Q: A proline sits in a loop of this target, a PPC domain-containing protein from Staphylothermus, and a 73-residue minibinder is modelled against it.

The target sequence is: MFKLKNIHVFRIPSGEEIVSYINEYAEKHGIEAGMLSIIGSLENVEIGYYDRGLNKYVAKTFPGTYELVSGNGNISLKEGKPMAHIHVVIGDRNYNAHAGHLVKATVYVAEVVILEFEGDKKLVREHMGGDLWLWRTSEE

The starting binder is: VTEESEEAFRRALAAARAVYEGGKDLEQFEYRFRQSDAIMDLVPEMTDEQQREVAAEMIRLSALHKEERRRRQ

Computed backbone of the complex, before any changes:
């Protein structure tokens, strides 16, 4: 069972890469498990989709600036290091949405909330084949 | 690839480069806004690969702008 530990609230500096910044923040602050929420505006966004035929994430890059309408994810340990796993919905200037797994993007504006968890066991991703690294099920 | 997508691609690259050349004294925050604004209407007319290439060029130019801005301060 997990309990709420610290709540982290911060802005990512403009120009930073959002995924690496969050991972580095988690390492610096000893965050091994958590939930995160992000809103803002991202540039040159790369969004992935898991291709079952290739057993890999395949990605599309969206040039320019998009509203980060929803950035939702978690932090857990992968190979002993904290890793943010983030899904996004981005909006363009015509209010069309694009969605998927956030691979990378440059921050224009990003306001981040991390709910850090503390628990009886570490929250760990285990390799399940291909690019899939999953948590244990509730029966485990 | 169509003549229309190639024209949009050439225009997007040219626009991004023109914003860089004309914006060396801008703050990074304003520069990146203008860079994006210059190409957003062209994005739907390009192929996925052309879009990826434009994004790569914009990232490269933003890095050059950051270095130029640092030198001018």

How do they meet?

A: Every structure and outcome here is a computed prediction, and none is an experimental measurement. That proline, target P63, is surrounded by binder I39 and V43 from helix 2 and Q51, V54 and A55 from helix 3. Elsewhere, binder F29 and R32 lie against target S14, while acidic binder residues pair with target K60 and R93.

Q: What does A to L at position 55, in helix 3, do?

A: The candidate scores far below the start. Binder A55 rests against target N44 and P63, and with leucine the binder has no reliable placement. The space is probably too tight for the larger side chain.

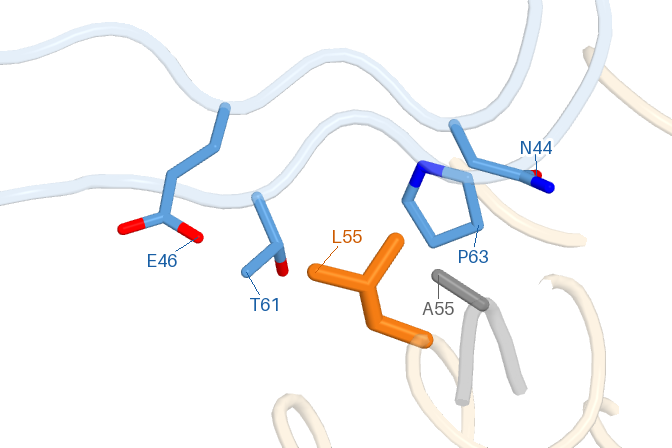
A to L at position 55, with the old side chain gray, the new one orange, and target N44, E46, T61 and P63 blue. Only one of the repeated predictions is pictured each time, with dashes for its possible hydrogen bonds; the description keeps to bonds found in a majority of the models.

Q: How about F to L at position 29 with R to H at position 32, both in helix 2?

A: This is expected to be a much weaker binder, and its docking is uncertain. Binder F29 lies against target S14, Y108 and V109, while R32 forms a salt bridge with target E43 and hydrogen bonds to S14 and the V107 backbone. Either replacement may lack the necessary reach.

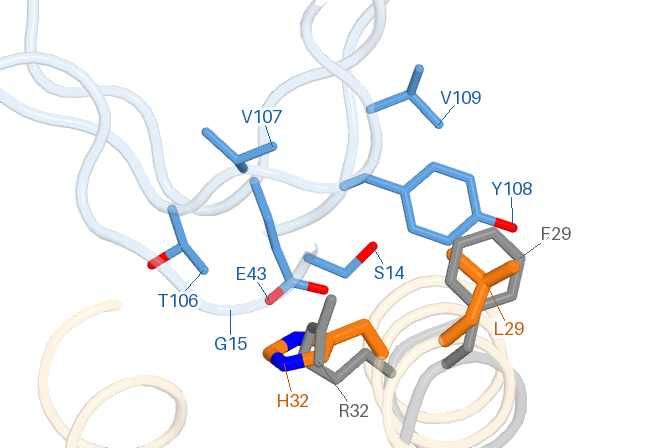
F to L at position 29 and R to H at position 32, near target S14, E43 and Y108.

Q: And A to G at position 55?

A: It scores below the start. Glycine only grazes target N44 and P63, which suggests that alanine's methyl group fills useful space. Glycine also tends to loosen helices.

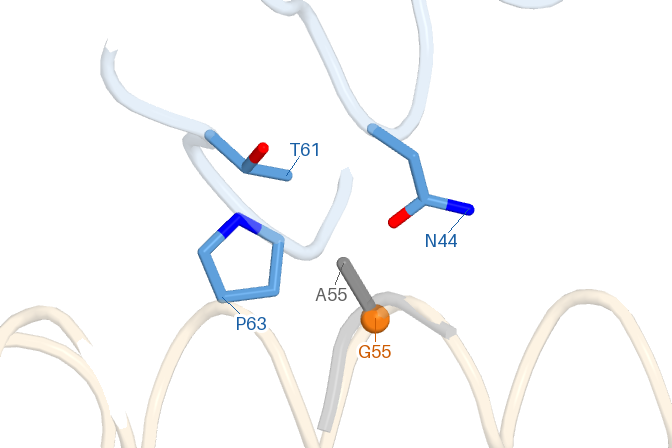
A to G at position 55, beside target N44, T61 and P63.

Q: What about R to K at position 32, D to E at position 41 and V to S at position 43?

A: Together they score far below the start, with no dependable complex. These helix 2 positions originally meet target E43, R93 and P63, respectively. The charges are preserved, so altered reach or the loss of valine's nonpolar surface could be responsible.

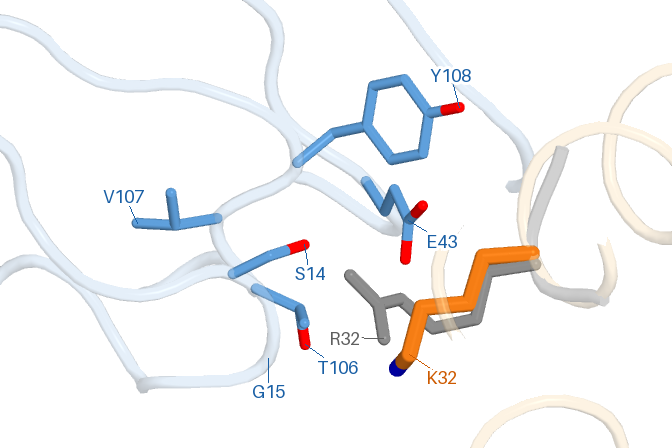
R to K at position 32, overlaid on the earlier pose near target S14, E43 and V107.

Q: Suppose the substitutions are E to R at position 4, A to M at position 55 and I to A at position 59?

A: A much weaker binder is expected, with its placement unresolved. Binder E4, in helix 1, has no lasting target contact, whereas A55 and I59 both touch target N44. Methionine may crowd that spot while alanine at 59 leaves a gap.

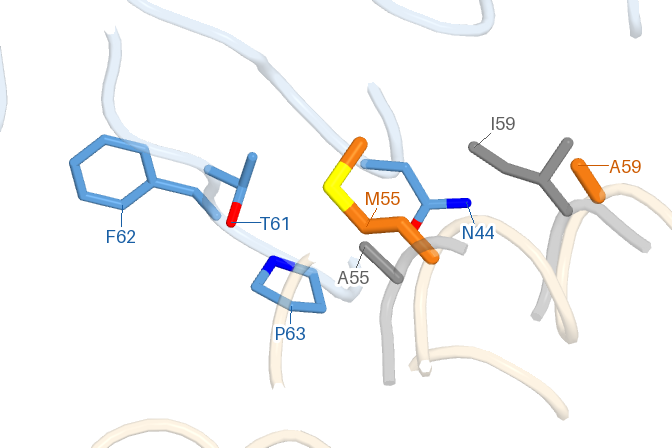
A to M at position 55 and I to A at position 59, near target N44 and P63.

Q: What comes of R to Y at position 52, A to V at position 55 and I to N at position 59?

A: This candidate also scores far below the start. The original helix 3 residues cover target T61, N44 and P63, and no convincing arrangement replaces theirs. Extra bulk at 55 is again a suspect, though it is not isolated here.

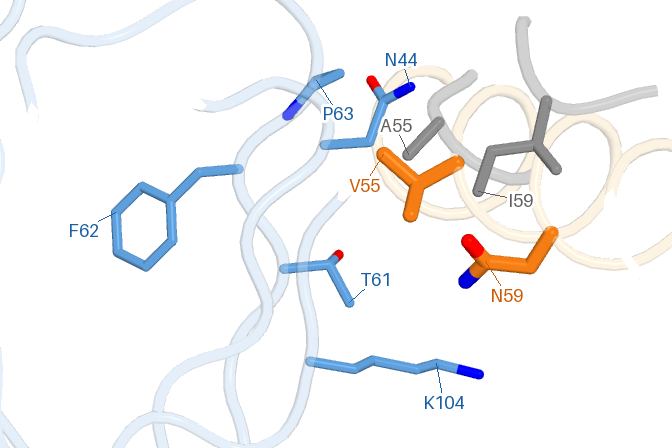
A to V at position 55 and I to N at position 59, near target N44, P63 and K104.

Q: And M to Q at position 40, D to R at position 41 and D to P at position 48?

A: They score far below the start, leaving the docking unsettled. Binder M40 contacts target G64, Y66 and R93, while D41 and D48 form salt bridges with target R93 and K60. Arginine could repel R93, and proline cannot pair with the charge on K60.

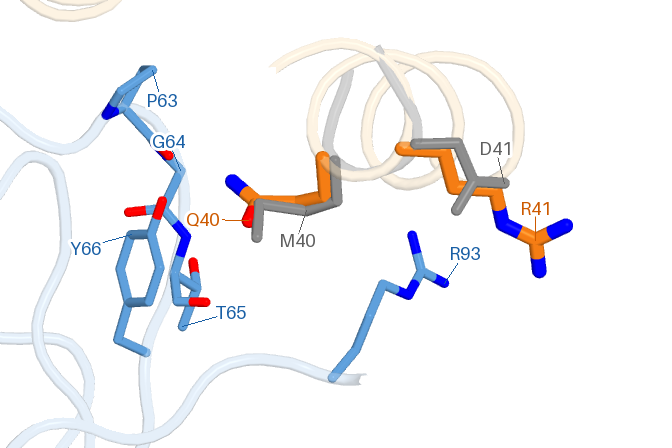
M to Q at position 40 and D to R at position 41, overlaid on the earlier pose near target Y66 and R93.

Q: How does R to Y at position 32 fare with D to E at position 41?

A: The pair is expected to make a much weaker binder, and no clear binding mode emerges. Tyrosine cannot reproduce arginine's salt bridge to target E43, and its ring may fit poorly. The longer glutamate might also misalign with target R93.

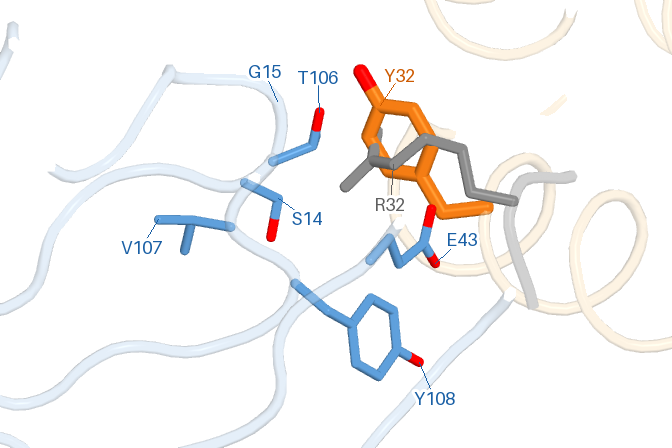
R to Y at position 32, beside target S14, E43 and Y108.

Q: What about Q to M at position 51 with S to T at position 62, both in helix 3?

A: This scores above the start and becomes the running best, so both substitutions carry forward. Binder M51 keeps glutamine's contact with target P63 and adds K60, whose hydrocarbon stem plausibly suits a flexible nonpolar neighbour. Position 62 has no persistent target contact before or after, although a contribution from it cannot be excluded.

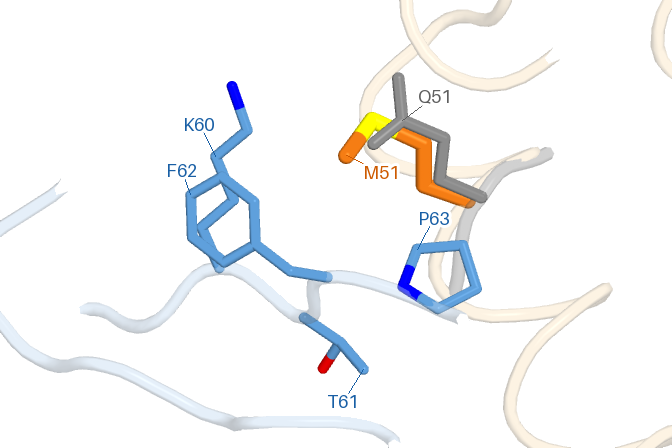
Q to M at position 51, beside target K60 and P63.

Q: From there, what do D to N at position 41 and V to I at position 54 do?

A: The result scores far below the running best and cannot be placed reliably. Asparagine removes the charge that pairs with target R93, and isoleucine adds bulk where valine already meets target P63. Either could account for the drop.

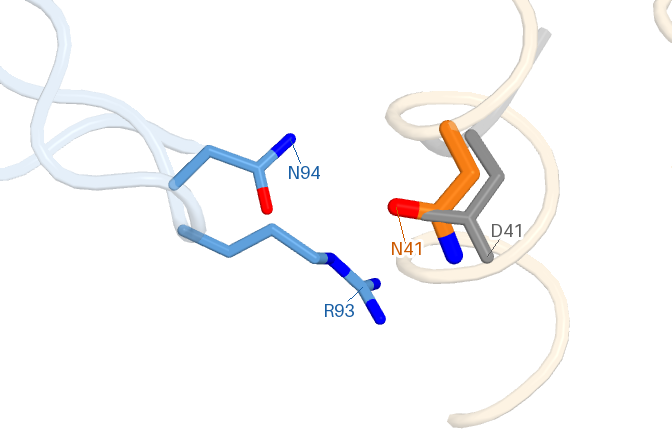
D to N at position 41, overlaid on the earlier pose near target R93 and N94.

Q: And D to N at position 48 with M to D at position 51?

A: A much weaker binder is expected, with uncertain docking. Neutralizing binder D48 forfeits its salt bridge to target K60. The new aspartate is probably a poor substitute for methionine against the nonpolar ring of target P63.

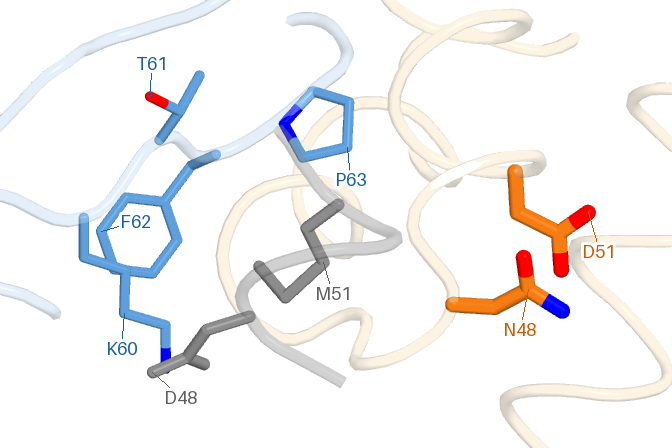
D to N at position 48 and M to D at position 51, overlaid on the earlier pose near target K60 and P63.

Q: What does M to Q at position 40 do alone?

A: It scores far below the running best, and the complex is no longer well defined. Glutamine is close to methionine in length, so the patch formed by target G64, Y66 and R93 appears to need a nonpolar partner.

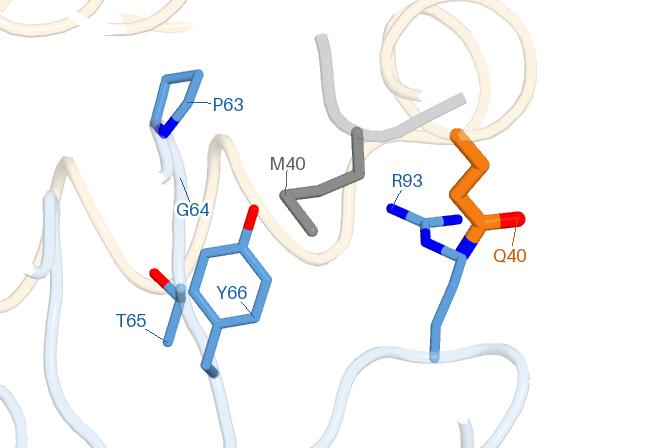
M to Q at position 40, overlaid on the earlier pose near target G64, Y66 and R93.

Q: How about F to L at position 29, M to L at position 40 and I to L at position 59?

A: That combination scores far below the running best, without a trustworthy placement. The original side chains meet target Y108, Y66 and N44, respectively. All remain hydrophobic, so shape seems to matter at one or more of these positions.

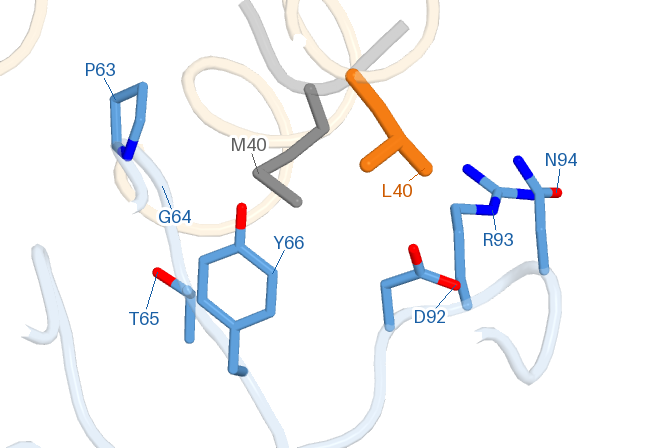
M to L at position 40, beside target G64, Y66 and R93.

Q: And M to L at position 51 by itself?

A: It is expected to be a much weaker binder, and its orientation is unresolved. Leucine is shorter and branched, so it may fail to lie along target K60 and P63 as methionine does. The starting glutamine, though polar, shares methionine's slender reach.

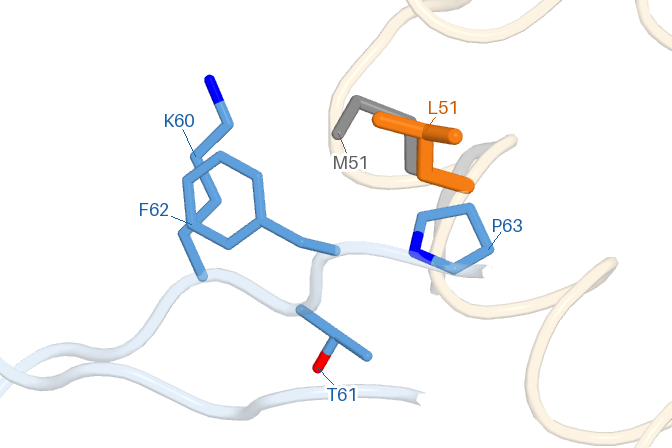
M to L at position 51, overlaid on the earlier pose near target K60 and P63.

Q: What happens with R to Q at position 32?

A: It scores above the running best and is carried forward. Arginine's salt bridge to target E43 and hydrogen bond to S14 give way to hydrogen bonds with E43 and the backbones of G15 and V107, plus contact with Y108. A compact amide that both donates and accepts hydrogen bonds seems to suit this spot.

Elsewhere, binder Q28 now meets target S14, and binder M58 meets target N44. Binder S36 loses its hydrogen bond to the target T65 backbone, and binder D37 its salt bridge to target R93.

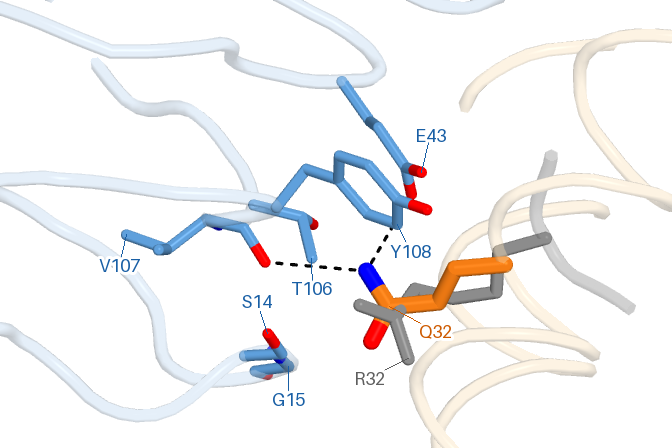
R to Q at position 32, among target G15, E43, V107 and Y108.

Q: What about V to I at position 19, in helix 1, with D to A at position 25, in a loop?

A: The candidate scores far below the running best, with no dependable docking. Neither original residue holds a contact with the target, so the contacts do not explain this.

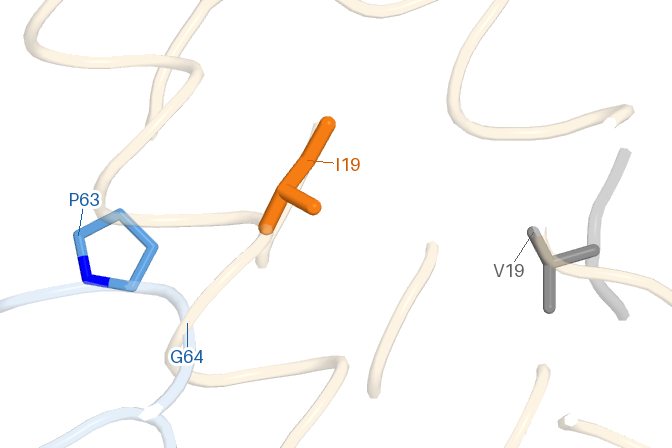
V to I at position 19, overlaid on the earlier pose, with target P63 and G64.

Q: And E to R at position 4, F to R at position 33 and Q to A at position 35?

A: This is expected to be a stronger binder, and it becomes the running best. Binder position 33, in helix 2, only brushes target E43 and Y108 with either side chain, and positions 4 and 35 make no sustained contact. Binder M58 loses its contact with target N44. None of this explains the gain, and no single substitution can take the credit.

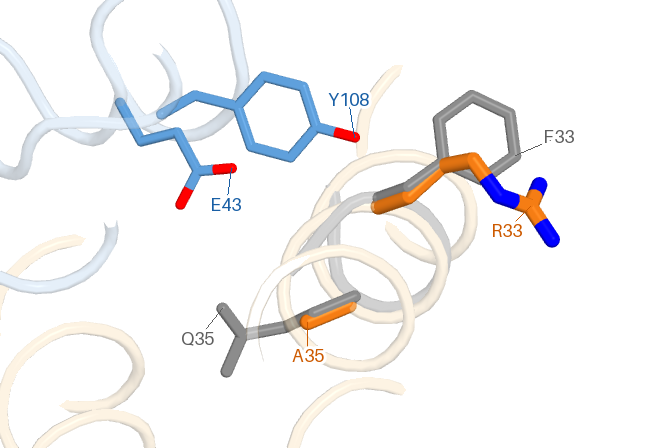
F to R at position 33 and Q to A at position 35, with target E43 and Y108.

Q: Which design is best overall?

A: That last candidate, which scores far above the start. It carries R4, Q32, R33, A35, M51 and T62, and its interface is predicted with confidence. In that model, binder M51 contacts only target P63, and binder K66 touches target G15 and forms a salt bridge with E16.

Its sequence is: VTERSEEAFRRALAAARAVYEGGKDLEQFEYQRRASDAIMDLVPEMTDEQMREVAAEMIRLTALHKEERRRRQ

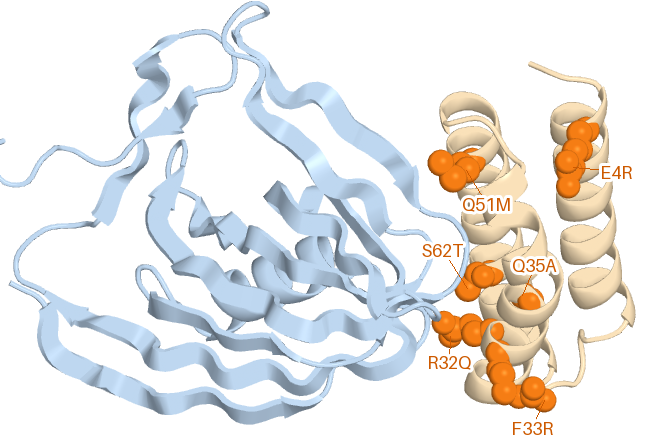
The final complex, with the target pale blue, the binder pale orange, and side chains that differ from the start as orange spheres.

Q: So what does this target want from a binder?

A: The predictions favor a snug nonpolar cradle for target P63, built from binder I39, V43, M51, V54 and A55. Single substitutions give the clearest evidence: alanine over glycine or leucine at 55, methionine over leucine at 51, and methionine over glutamine at 40. At 32 they favor glutamine over arginine, apparently for its hydrogen bonds to target E43 and nearby backbone.

They also favor keeping aromatic F29 against target Y108, hydrophobic I59 against target N44, and acidic D41 and D48 opposite target R93 and K60, though those positions change only in combinations. The things to avoid are extra bulk or a gap beside the proline, a polar side chain at 40, and the assumption that similar residues are interchangeable, even away from the interface.